# Shaping a nanobody against a bacterial plasmid stabilization protein

The target is a plasmid stabilization protein from bacteria. The nanobody's site on it is mostly helical, with a strand alongside, and mixes hydrophobic side chains with acidic residues and lysines. All structures and binding outcomes here come from computation rather than experiment.

Target sequence: MKYNIELAQEAAADVDELFYADKKLLARILKKIESLADNPREGKALTGNHKGEFSLRVGAYRIVYELNTSGHIIFILTIKHRKHVY

Starting nanobody: EVQLVESGGGVVQPGGSLRLSCAASGFTFDDYNMYWYRQAAGIERELIASITSLGFTFYVDSVKGRFTISRDNSENTMYLQMNSLRAEDTGLYYCASSEGYAALADDGPDYWGQGTLVTVSS

In silico complex, binder last:
């Protein structure tokens, strides 16, 4: 069963910023997010203060997300350059 | 055969509103990214709004806050709600689609409609 993708407000802003700054990178990120709907646990599970979140790499960028397995929802939290994620 | 058929264009006064529709057939609509392009006289087509198969929306600065793109996958139809129209919004509006995200990168969309004319004049 495919998961639905939702963007947190911060992630929506991150995507909008990429649209203006680097459309090619945005295209790669959106393609990766699309694949995540079919494989929700593809990302690396995070620990510590970020327990329950996952991180998925696209080049130098990281997509950080949560899963709601009962609702089949992938909730994208941020999409940022790796130096700004943790 | 893939078809994209725009409708809803017309003549409107500045400050007015129009809603454009794009009826799609010949492909699995849910899997395609959809776009609105605008072409003013003597200018190349410009992408003004897009909505991905996942429902994410993007707008160029000149229409942000005034135009809203949406889709109804059950009706295979995309919409563009245009509010606060200005004279510079006059042009031919094209529906376009792509299976992937290539239109955001460098390859452009796979399919095009014939366009619907919007004229904003006092």
């Amino acid at each position: 069963m495919k998961y639905n993708i939702e963007l947190a407000q911060e992630a929506a802003a991150d995507v909008d910023e990429l649209f203006y700054a680097d459309k090619k990178l945005l295209a790669r990120i959106l393609k990766k997010i699309e694949s995540l709907a079919d494989n929700p646990r593809e990302g690396k599970a995070l620990t510590g203060n970020h327990k329950g979140e996952f991180s998925l790499r696209v080049g130098a960028y990281r997509i950080v997300y949560e899963l709601n397995t009962s609702g089949h929802i992938i909730f994208i939290l941020t999409i940022k350059h790796r130096k700004h994620v943790y | 055969e893939v078809q994209l058929v725009e409708s809803g264009g017309g003549v409107v006064q500045p400050g007015g509103s129009l809603r454009l529709s794009c009826a799609a057939s010949g492909f699995t609509f849910d899997d395609y990214n959809m776009y609105w392009y605008r072409q003013a006289a003597g200018i190349e087509r410009e992408l003004i709004a897009s909505i991905t198969s996942l429902g994410f929306t993007f707008y160029v600065d000149s229409v942000k806050g005034r135009f809203t793109i949406s889709r109804d996958n059950s009706e295979n139809t995309m919409y563009l709600q245009m509010n606060s129209l200005r004279a510079e919004d006059t042009g031919l509006y094209y529906c376009a689609s792509s299976e992937g995200y290539a239109a955001l990168a460098d390859d452009g969309p796979d399919y095009w409609g014939q366009g619907t004319l919007v004229t904003v004049s006092s």

Numbering runs sequentially along each chain, without an antibody scheme.

At the start, the nanobody's CDR2 loop sets Phe56 against target Leu7 and Leu30, and Phe58 against target Val15, Phe19, Leu26 and Leu30. In CDR3, Tyr101 lies along target Ala27, Leu30, Lys31 and Glu34. Framework Lys64 forms a salt bridge with target Asp16. Each mutant is made from the running best, initially this design, and compared with it.

## 1. Ala105→Asp

What does an acid do at this CDR3 position?

Result: The calculation disfavors it, and the starting design stays. Ala105 rests against target Lys24, so aspartate might seem a natural partner. However, the mutant has no reliable modelled placement, leaving the cause unclear.

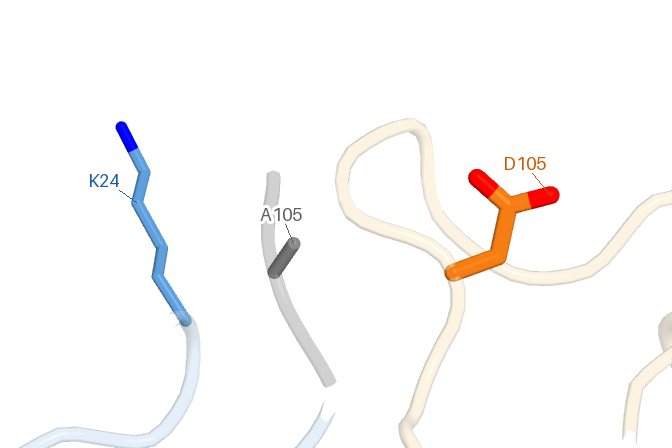
Ala105→Asp near target Lys24, overlaid on the earlier pose, with the old side chain gray, the new one orange and target residues blue. Each close-up shows one of several predicted models, with close polar atoms joined by dashes; only those that persist from model to model count as bonds in the text.

## 2. Phe56→Val + Leu104→Glu

How does a smaller CDR2 residue combine with an acid in CDR3?

Result: The modelled interaction gets weaker, so both changes are dropped. Phe56 originally contacts target Leu7 and Leu30, and Leu104 meets target Phe19. The mutant cannot be placed with confidence; lost hydrophobic surface and charge beside a nonpolar ring are both possible causes.

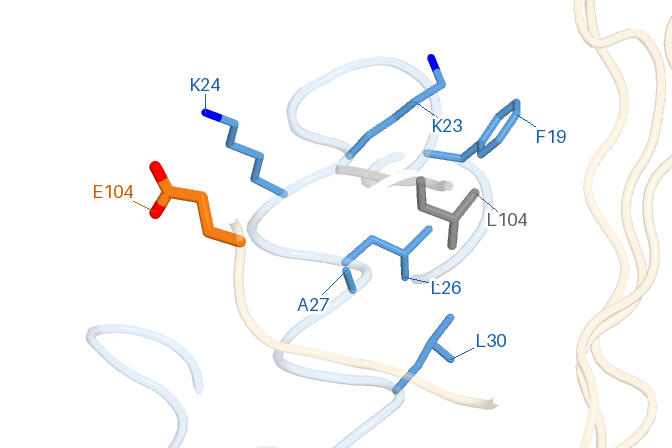
Leu104→Glu overlaid on the earlier pose, near target Phe19, Lys23 and Leu30.

## 3. Phe56→Ile + Phe58→Asn

What follows from replacing both CDR2 phenylalanines?

Result: This pair is inferior by the score and is set aside. The rings cover a hydrophobic patch including target Leu7, Val15, Phe19 and Leu30. Polar asparagine may suit it poorly, but no dependable pose emerges and neither change is tested alone.

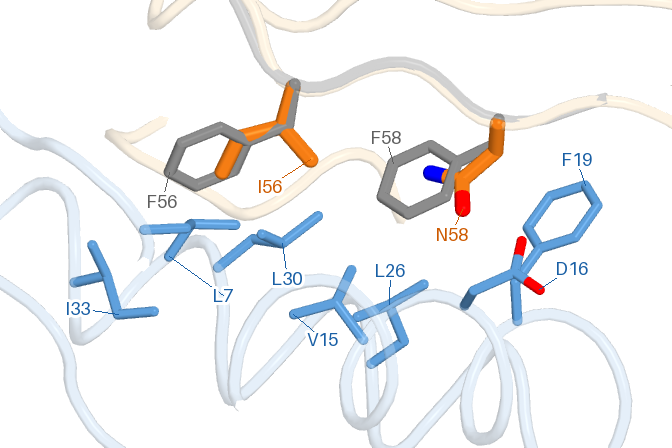
Phe56→Ile + Phe58→Asn overlaid on the earlier pose, near target Leu7, Val15, Phe19 and Leu30.

## 4. Phe56→Leu + Tyr101→Val + Leu104→Ser

What happens when side chains shrink in both loops?

Result: By the model, binding becomes less likely, and the starting design is retained. All three original residues touch the target, with Tyr101 reaching from target Ala27 to Glu34. Reduced packing is a plausible explanation, although the mutant's placement is uncertain.

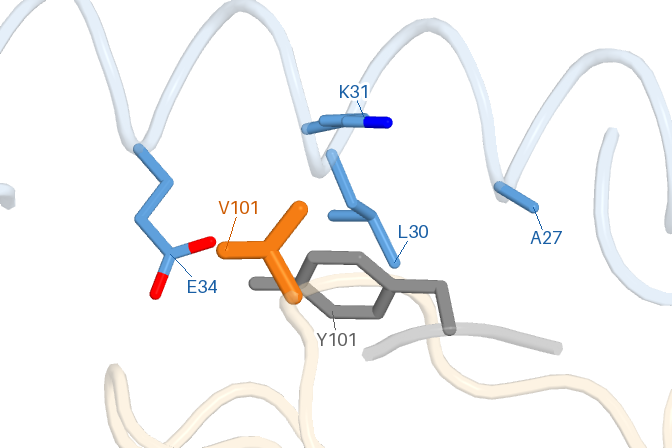
Tyr101→Val overlaid on the earlier pose, near target Ala27, Leu30, Lys31 and Glu34.

## 5. Tyr59→Met + Asp106→Glu

How do a flexible CDR2 side chain and a longer CDR3 acid fare?

Result: They are disfavored by the calculation and discarded. Tyr59 makes a backbone hydrogen bond to target Tyr20, while Asp106 has no persistent target partner. These contacts do not explain the loss, and the mutant lacks a trustworthy pose.

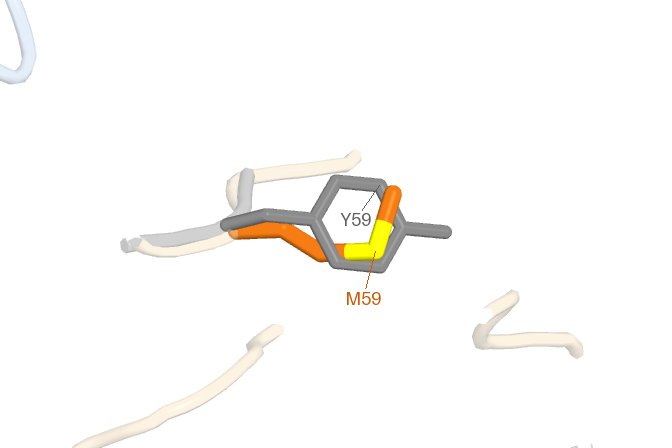
Tyr59→Met overlaid on the earlier pose, with no target residue close enough to draw.

## 6. Leu104→Phe

What does an aromatic ring do here in CDR3?

Result: The modelled interaction gets stronger, making this the running best. Leucine contacts target Phe19, whereas phenylalanine lies against target Lys23, Leu26 and Leu30. The broader ring probably covers this helix more fully, including the hydrocarbon part of the lysine.

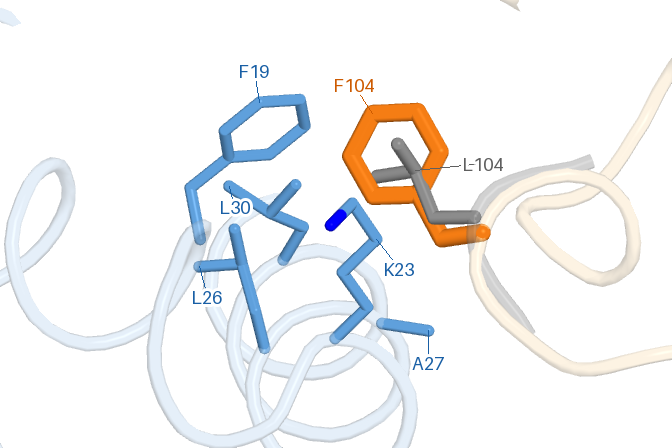
Leu104→Phe with target Phe19, Lys23, Leu26 and Leu30.

## 7. Leu54→Ile + Phe56→Ile + Phe58→Ile

What if CDR2 presents three isoleucines?

Result: The mutant is superior by the score, and all three changes carry forward. Ile54 keeps target Ile33 and Glu34 and adds target Ile5. Ile56 gives up target Ile5 but retains Leu7, Leu30 and Ile33, while Ile58 narrows its reach to target Val15 and Phe19.

Hydrogen bonds from Ser53 to target Glu34, and from Tyr59 and Asp61 to target Tyr20, disappear. Compact, branched side chains may fit well enough to outweigh those losses, but the credit belongs to the set.

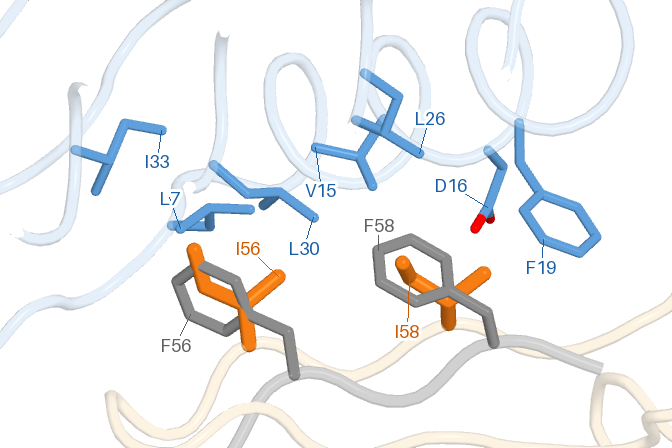
Phe56→Ile + Phe58→Ile with target Leu7, Val15, Phe19, Leu30 and Ile33.

## 8. Phe104→Leu

How does leucine compare now that CDR2 is different?

Result: The score is essentially unchanged, so the running best keeps Phe104. The ring now rests on target Leu30, while leucine only grazes target Phe19, Lys23 and Leu30. Framework Val60 gains contact with target Phe19, which may compensate.

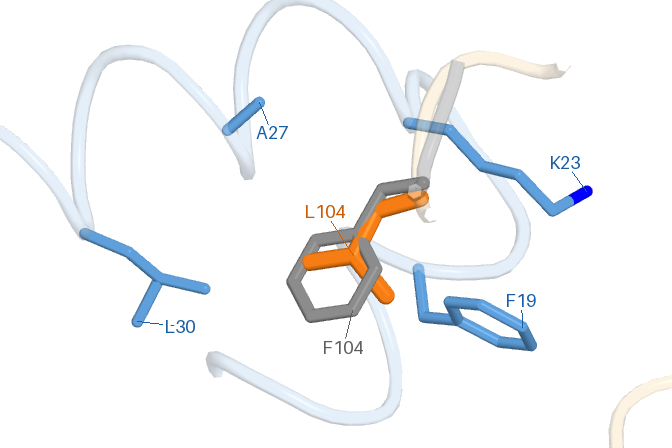
Phe104→Leu with target Phe19, Lys23, Ala27 and Leu30.

## 9. Ala105→Glu

What does the longer acid do at this CDR3 position?

Result: Binding is less likely by the model, and alanine stays. Alanine brushes target Lys24, but glutamate finds no lasting partner. Tyr101 loses its contact with target Lys31 and its hydrogen bond to target Glu34, and Phe104 shifts from target Leu30 to Lys23. The acid may unsettle CDR3 by more than new contacts from Thr52 and Asp61 can offset.

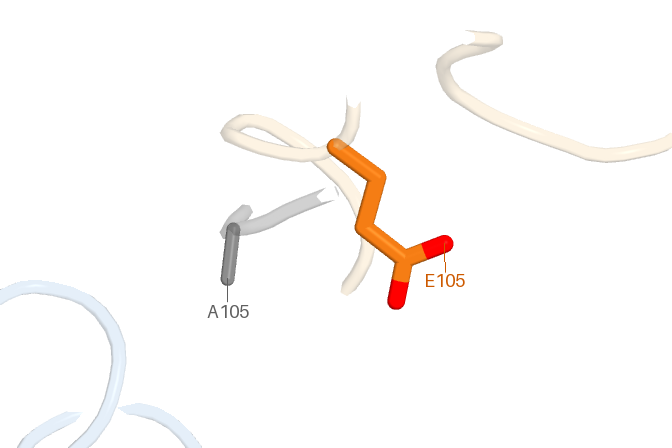
Ala105→Glu, with the old binder overlaid on the new pose and no target residue close enough to draw.

## 10. Thr52→Val

What comes of exchanging a hydroxyl for a methyl in CDR2?

Result: The calculation favors valine, which joins the running best. Both residues only skim target Leu30, but Val60 and Phe104 now gain packing against target Phe19. The benefit may therefore be indirect, through a small adjustment in how the nanobody sits.

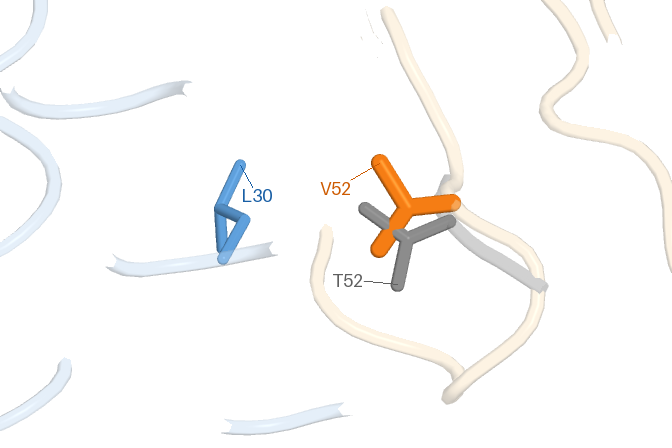
Thr52→Val with target Leu30.

## 11. Ile56→Phe + Tyr101→Phe + Phe104→Glu

How do a restored ring, a removed hydroxyl and an added acid combine?

Result: The modelled interaction gets far weaker, and none is kept. In the running best, Ile56 meets target Leu7 and Leu30, Tyr101 hydrogen-bonds to target Glu34, and Phe104 covers target Phe19 and Leu30. Removing the hydrogen-bond donor and charging a hydrophobic contact could both hurt, though there is no reliable pose to inspect.

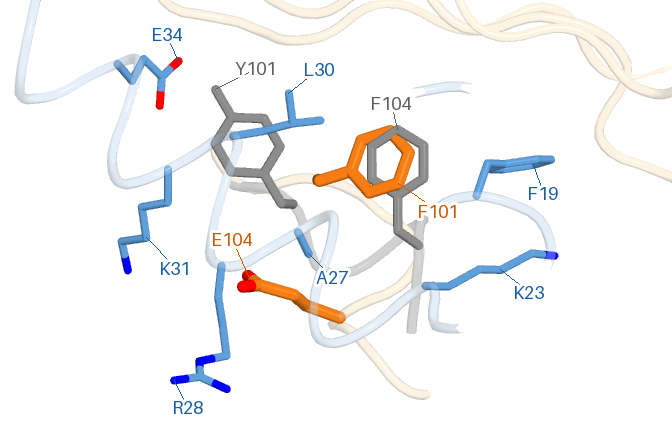
Tyr101→Phe + Phe104→Glu with target Phe19, Leu30, Lys31 and Glu34.

## 12. Ile54→Tyr

What does a large, polar aromatic do here in CDR2?

Result: The calculation finds little difference, so Ile54 remains. Tyrosine keeps target Ile5 and Glu34, trades target Ile33 for Ala37, and hydrogen-bonds to target Lys2. Ser53 and Tyr59 also gain hydrogen bonds, but Asp61 loses its hold on target Tyr20. Gains and losses appear to cancel.

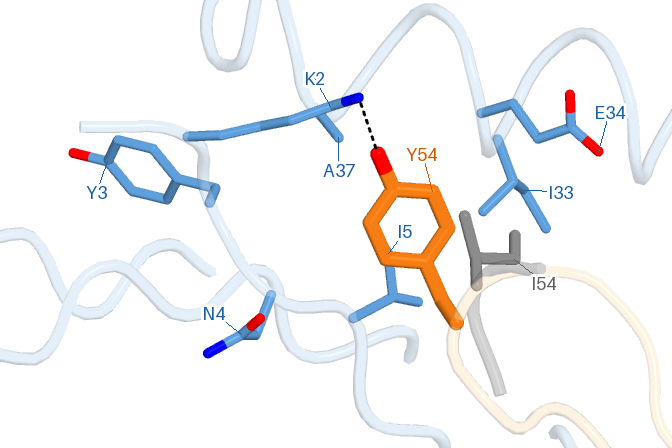
Ile54→Tyr with target Lys2, Ile5, Ile33, Glu34 and Ala37.

## 13. Ile58→Trp

How does tryptophan fare at this CDR2 position?

Result: It is inferior by the score, leaving Ile58 in place. Tryptophan keeps target Phe19, adds target Tyr20 and hydrogen-bonds to target Asp16, but abandons target Val15. Framework Val60 and Asp61 lose packing, and Asp61 ends up near target Asp16. The bulky ring may shift the interface, bringing these like charges together.

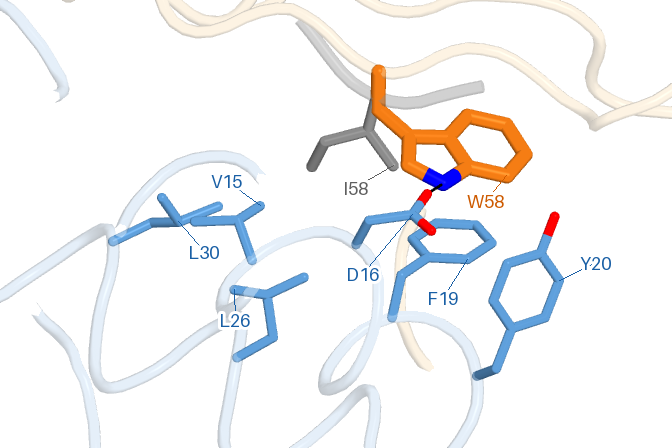
Ile58→Trp with target Val15, Asp16, Phe19 and Tyr20.

## 14. Ser53→Gly

What happens without this small CDR2 side chain?

Result: The model rates binding as less likely, so serine is retained. A faint contact with target Glu34 vanishes, while Phe104 gains target Lys23. The contacts explain little; glycine may make the loop too flexible.

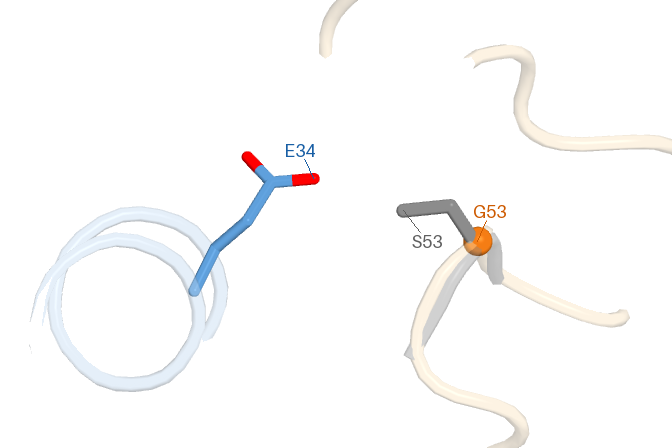
Ser53→Gly with target Glu34.

## 15. Ser53→Lys + Phe104→Leu

How does a positive charge in CDR2 pair with leucine in CDR3?

Result: The modelled interaction strengthens, and this becomes the running best. Where serine hardly reaches target Glu34, lysine lies against it and forms a salt bridge. Leu104 makes only light contact with target Phe19, Lys23 and Leu30, replacing the ring's firmer packing. Since Phe104→Leu is neutral in mutant 8, lysine is the likelier contributor, though it is not tested alone.

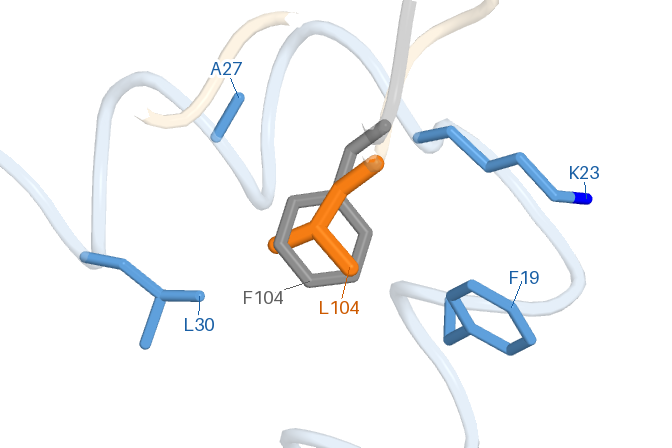
Phe104→Leu beside target Phe19, Lys23, Ala27 and Leu30.

## 16. Asp30→Ser

What is the effect of removing a CDR1 charge?

Result: The score holds about level, and the nanobody keeps Asp30. Neither side chain consistently touches the target, which probably explains the indifference.

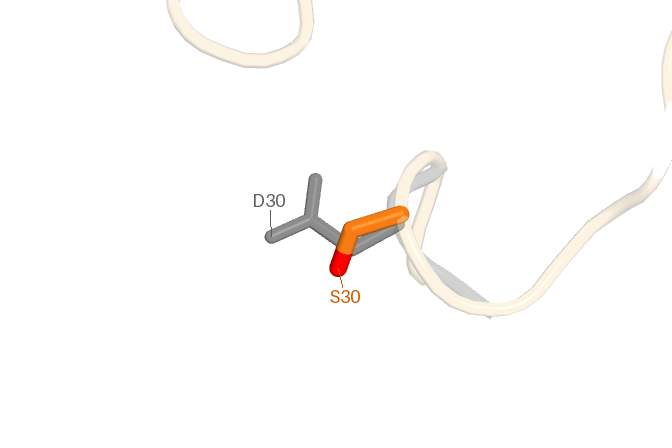
Asp30→Ser, with no target residue close enough to draw.

## 17. Val52→Asp + Tyr59→Phe + Leu104→Phe

What do a CDR2 acid and two phenylalanines do together?

Result: The calculation strongly disfavors them, and the running best stands. Phe104 packs more fully than leucine, against target Phe19, Lys23, Ala27 and Leu30. However, position 59 loses its slight contact with target Phe19, and Tyr101 lets go of target Glu34. Asp52, like valine, grazes target Leu30, so charge in nonpolar surroundings is one plausible cause.

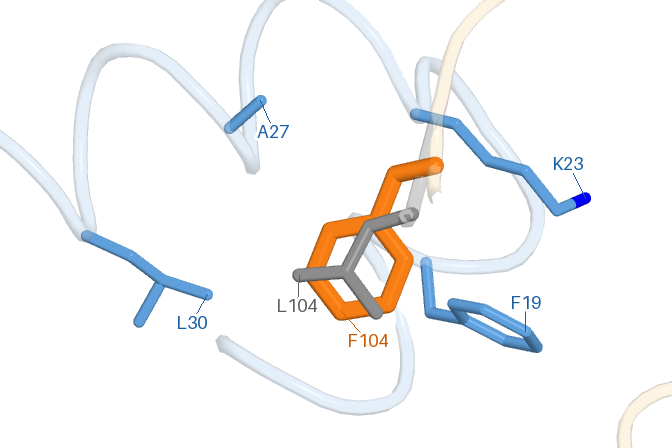
Leu104→Phe with target Phe19, Lys23, Ala27 and Leu30.

## 18. Ile56→Phe + Ile58→Ala + Tyr101→Leu

What if one side chain grows while two shrink?

Result: This mutant is far inferior by the score and is dropped. Phe56 adds target Ile5 and Ile33, but Ala58 loses target Val15, and Leu101 loses target Lys31 and Glu34, including the hydrogen bond. Lys53, Ile54 and Ala105 also shed packing. New contacts elsewhere with target Asp16 and Phe19 apparently cannot make up the difference.

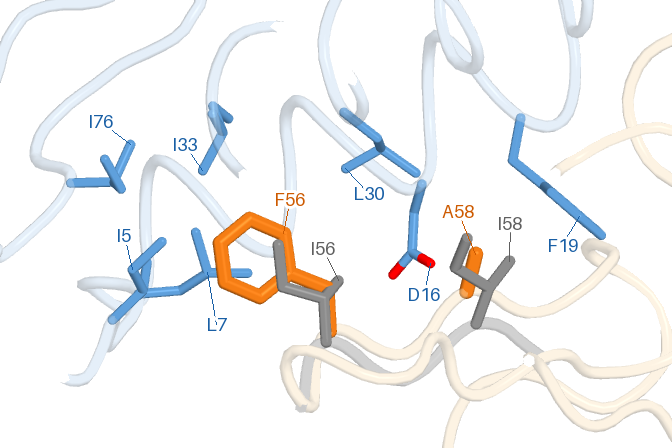
Ile56→Phe + Ile58→Ala with target Ile5, Leu7, Phe19, Leu30 and Ile33.

## What this target wants from a binder

The overall best is mutant 15, far superior to the start by the score and with a confidently predicted interface. It carries Thr52→Val + Ser53→Lys + Leu54→Ile + Phe56→Ile + Phe58→Ile.

Final nanobody: EVQLVESGGGVVQPGGSLRLSCAASGFTFDDYNMYWYRQAAGIERELIASIVKIGITIYVDSVKGRFTISRDNSENTMYLQMNSLRAEDTGLYYCASSEGYAALADDGPDYWGQGTLVTVSS

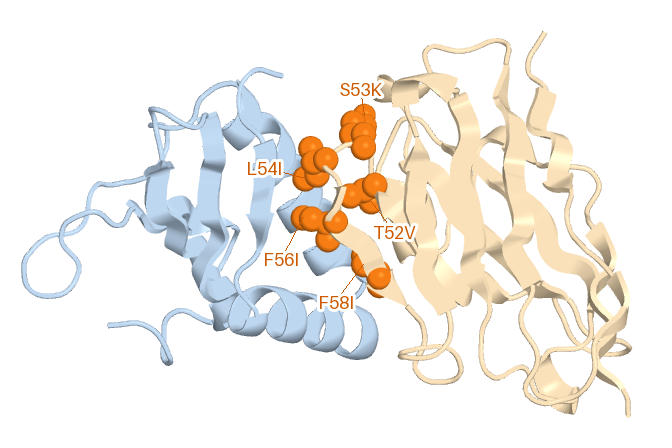
The final complex, with the target pale blue, the binder pale orange and side chains that differ from the start as orange spheres.

The predictions favor branched hydrophobic residues in CDR2: Ile54 on target Ile5 and Ile33, Ile56 on target Leu7 and Leu30, and Ile58 on target Val15 and Phe19, with nonpolar Val52 nearby. Tyrosine is also tolerated at position 54.

Around this patch, the favored design engages target Glu34 through a Lys53 salt bridge and a hydrogen bond from Tyr101, whose ring lies along the helix. Every mutant replacing Tyr101 is disfavored, though always alongside other changes. Framework Val60 meets target Phe19, and Lys64 pairs with target Asp16. Binder position 104 accepts leucine or phenylalanine, depending on its neighbors.

The predictions argue against acids at binder position 105 despite nearby target Lys24, glycine at 53 and tryptophan at 58. Combined changes also suggest, less certainly, avoiding aspartate at 52, asparagine or alanine at 58, and glutamate or serine at 104.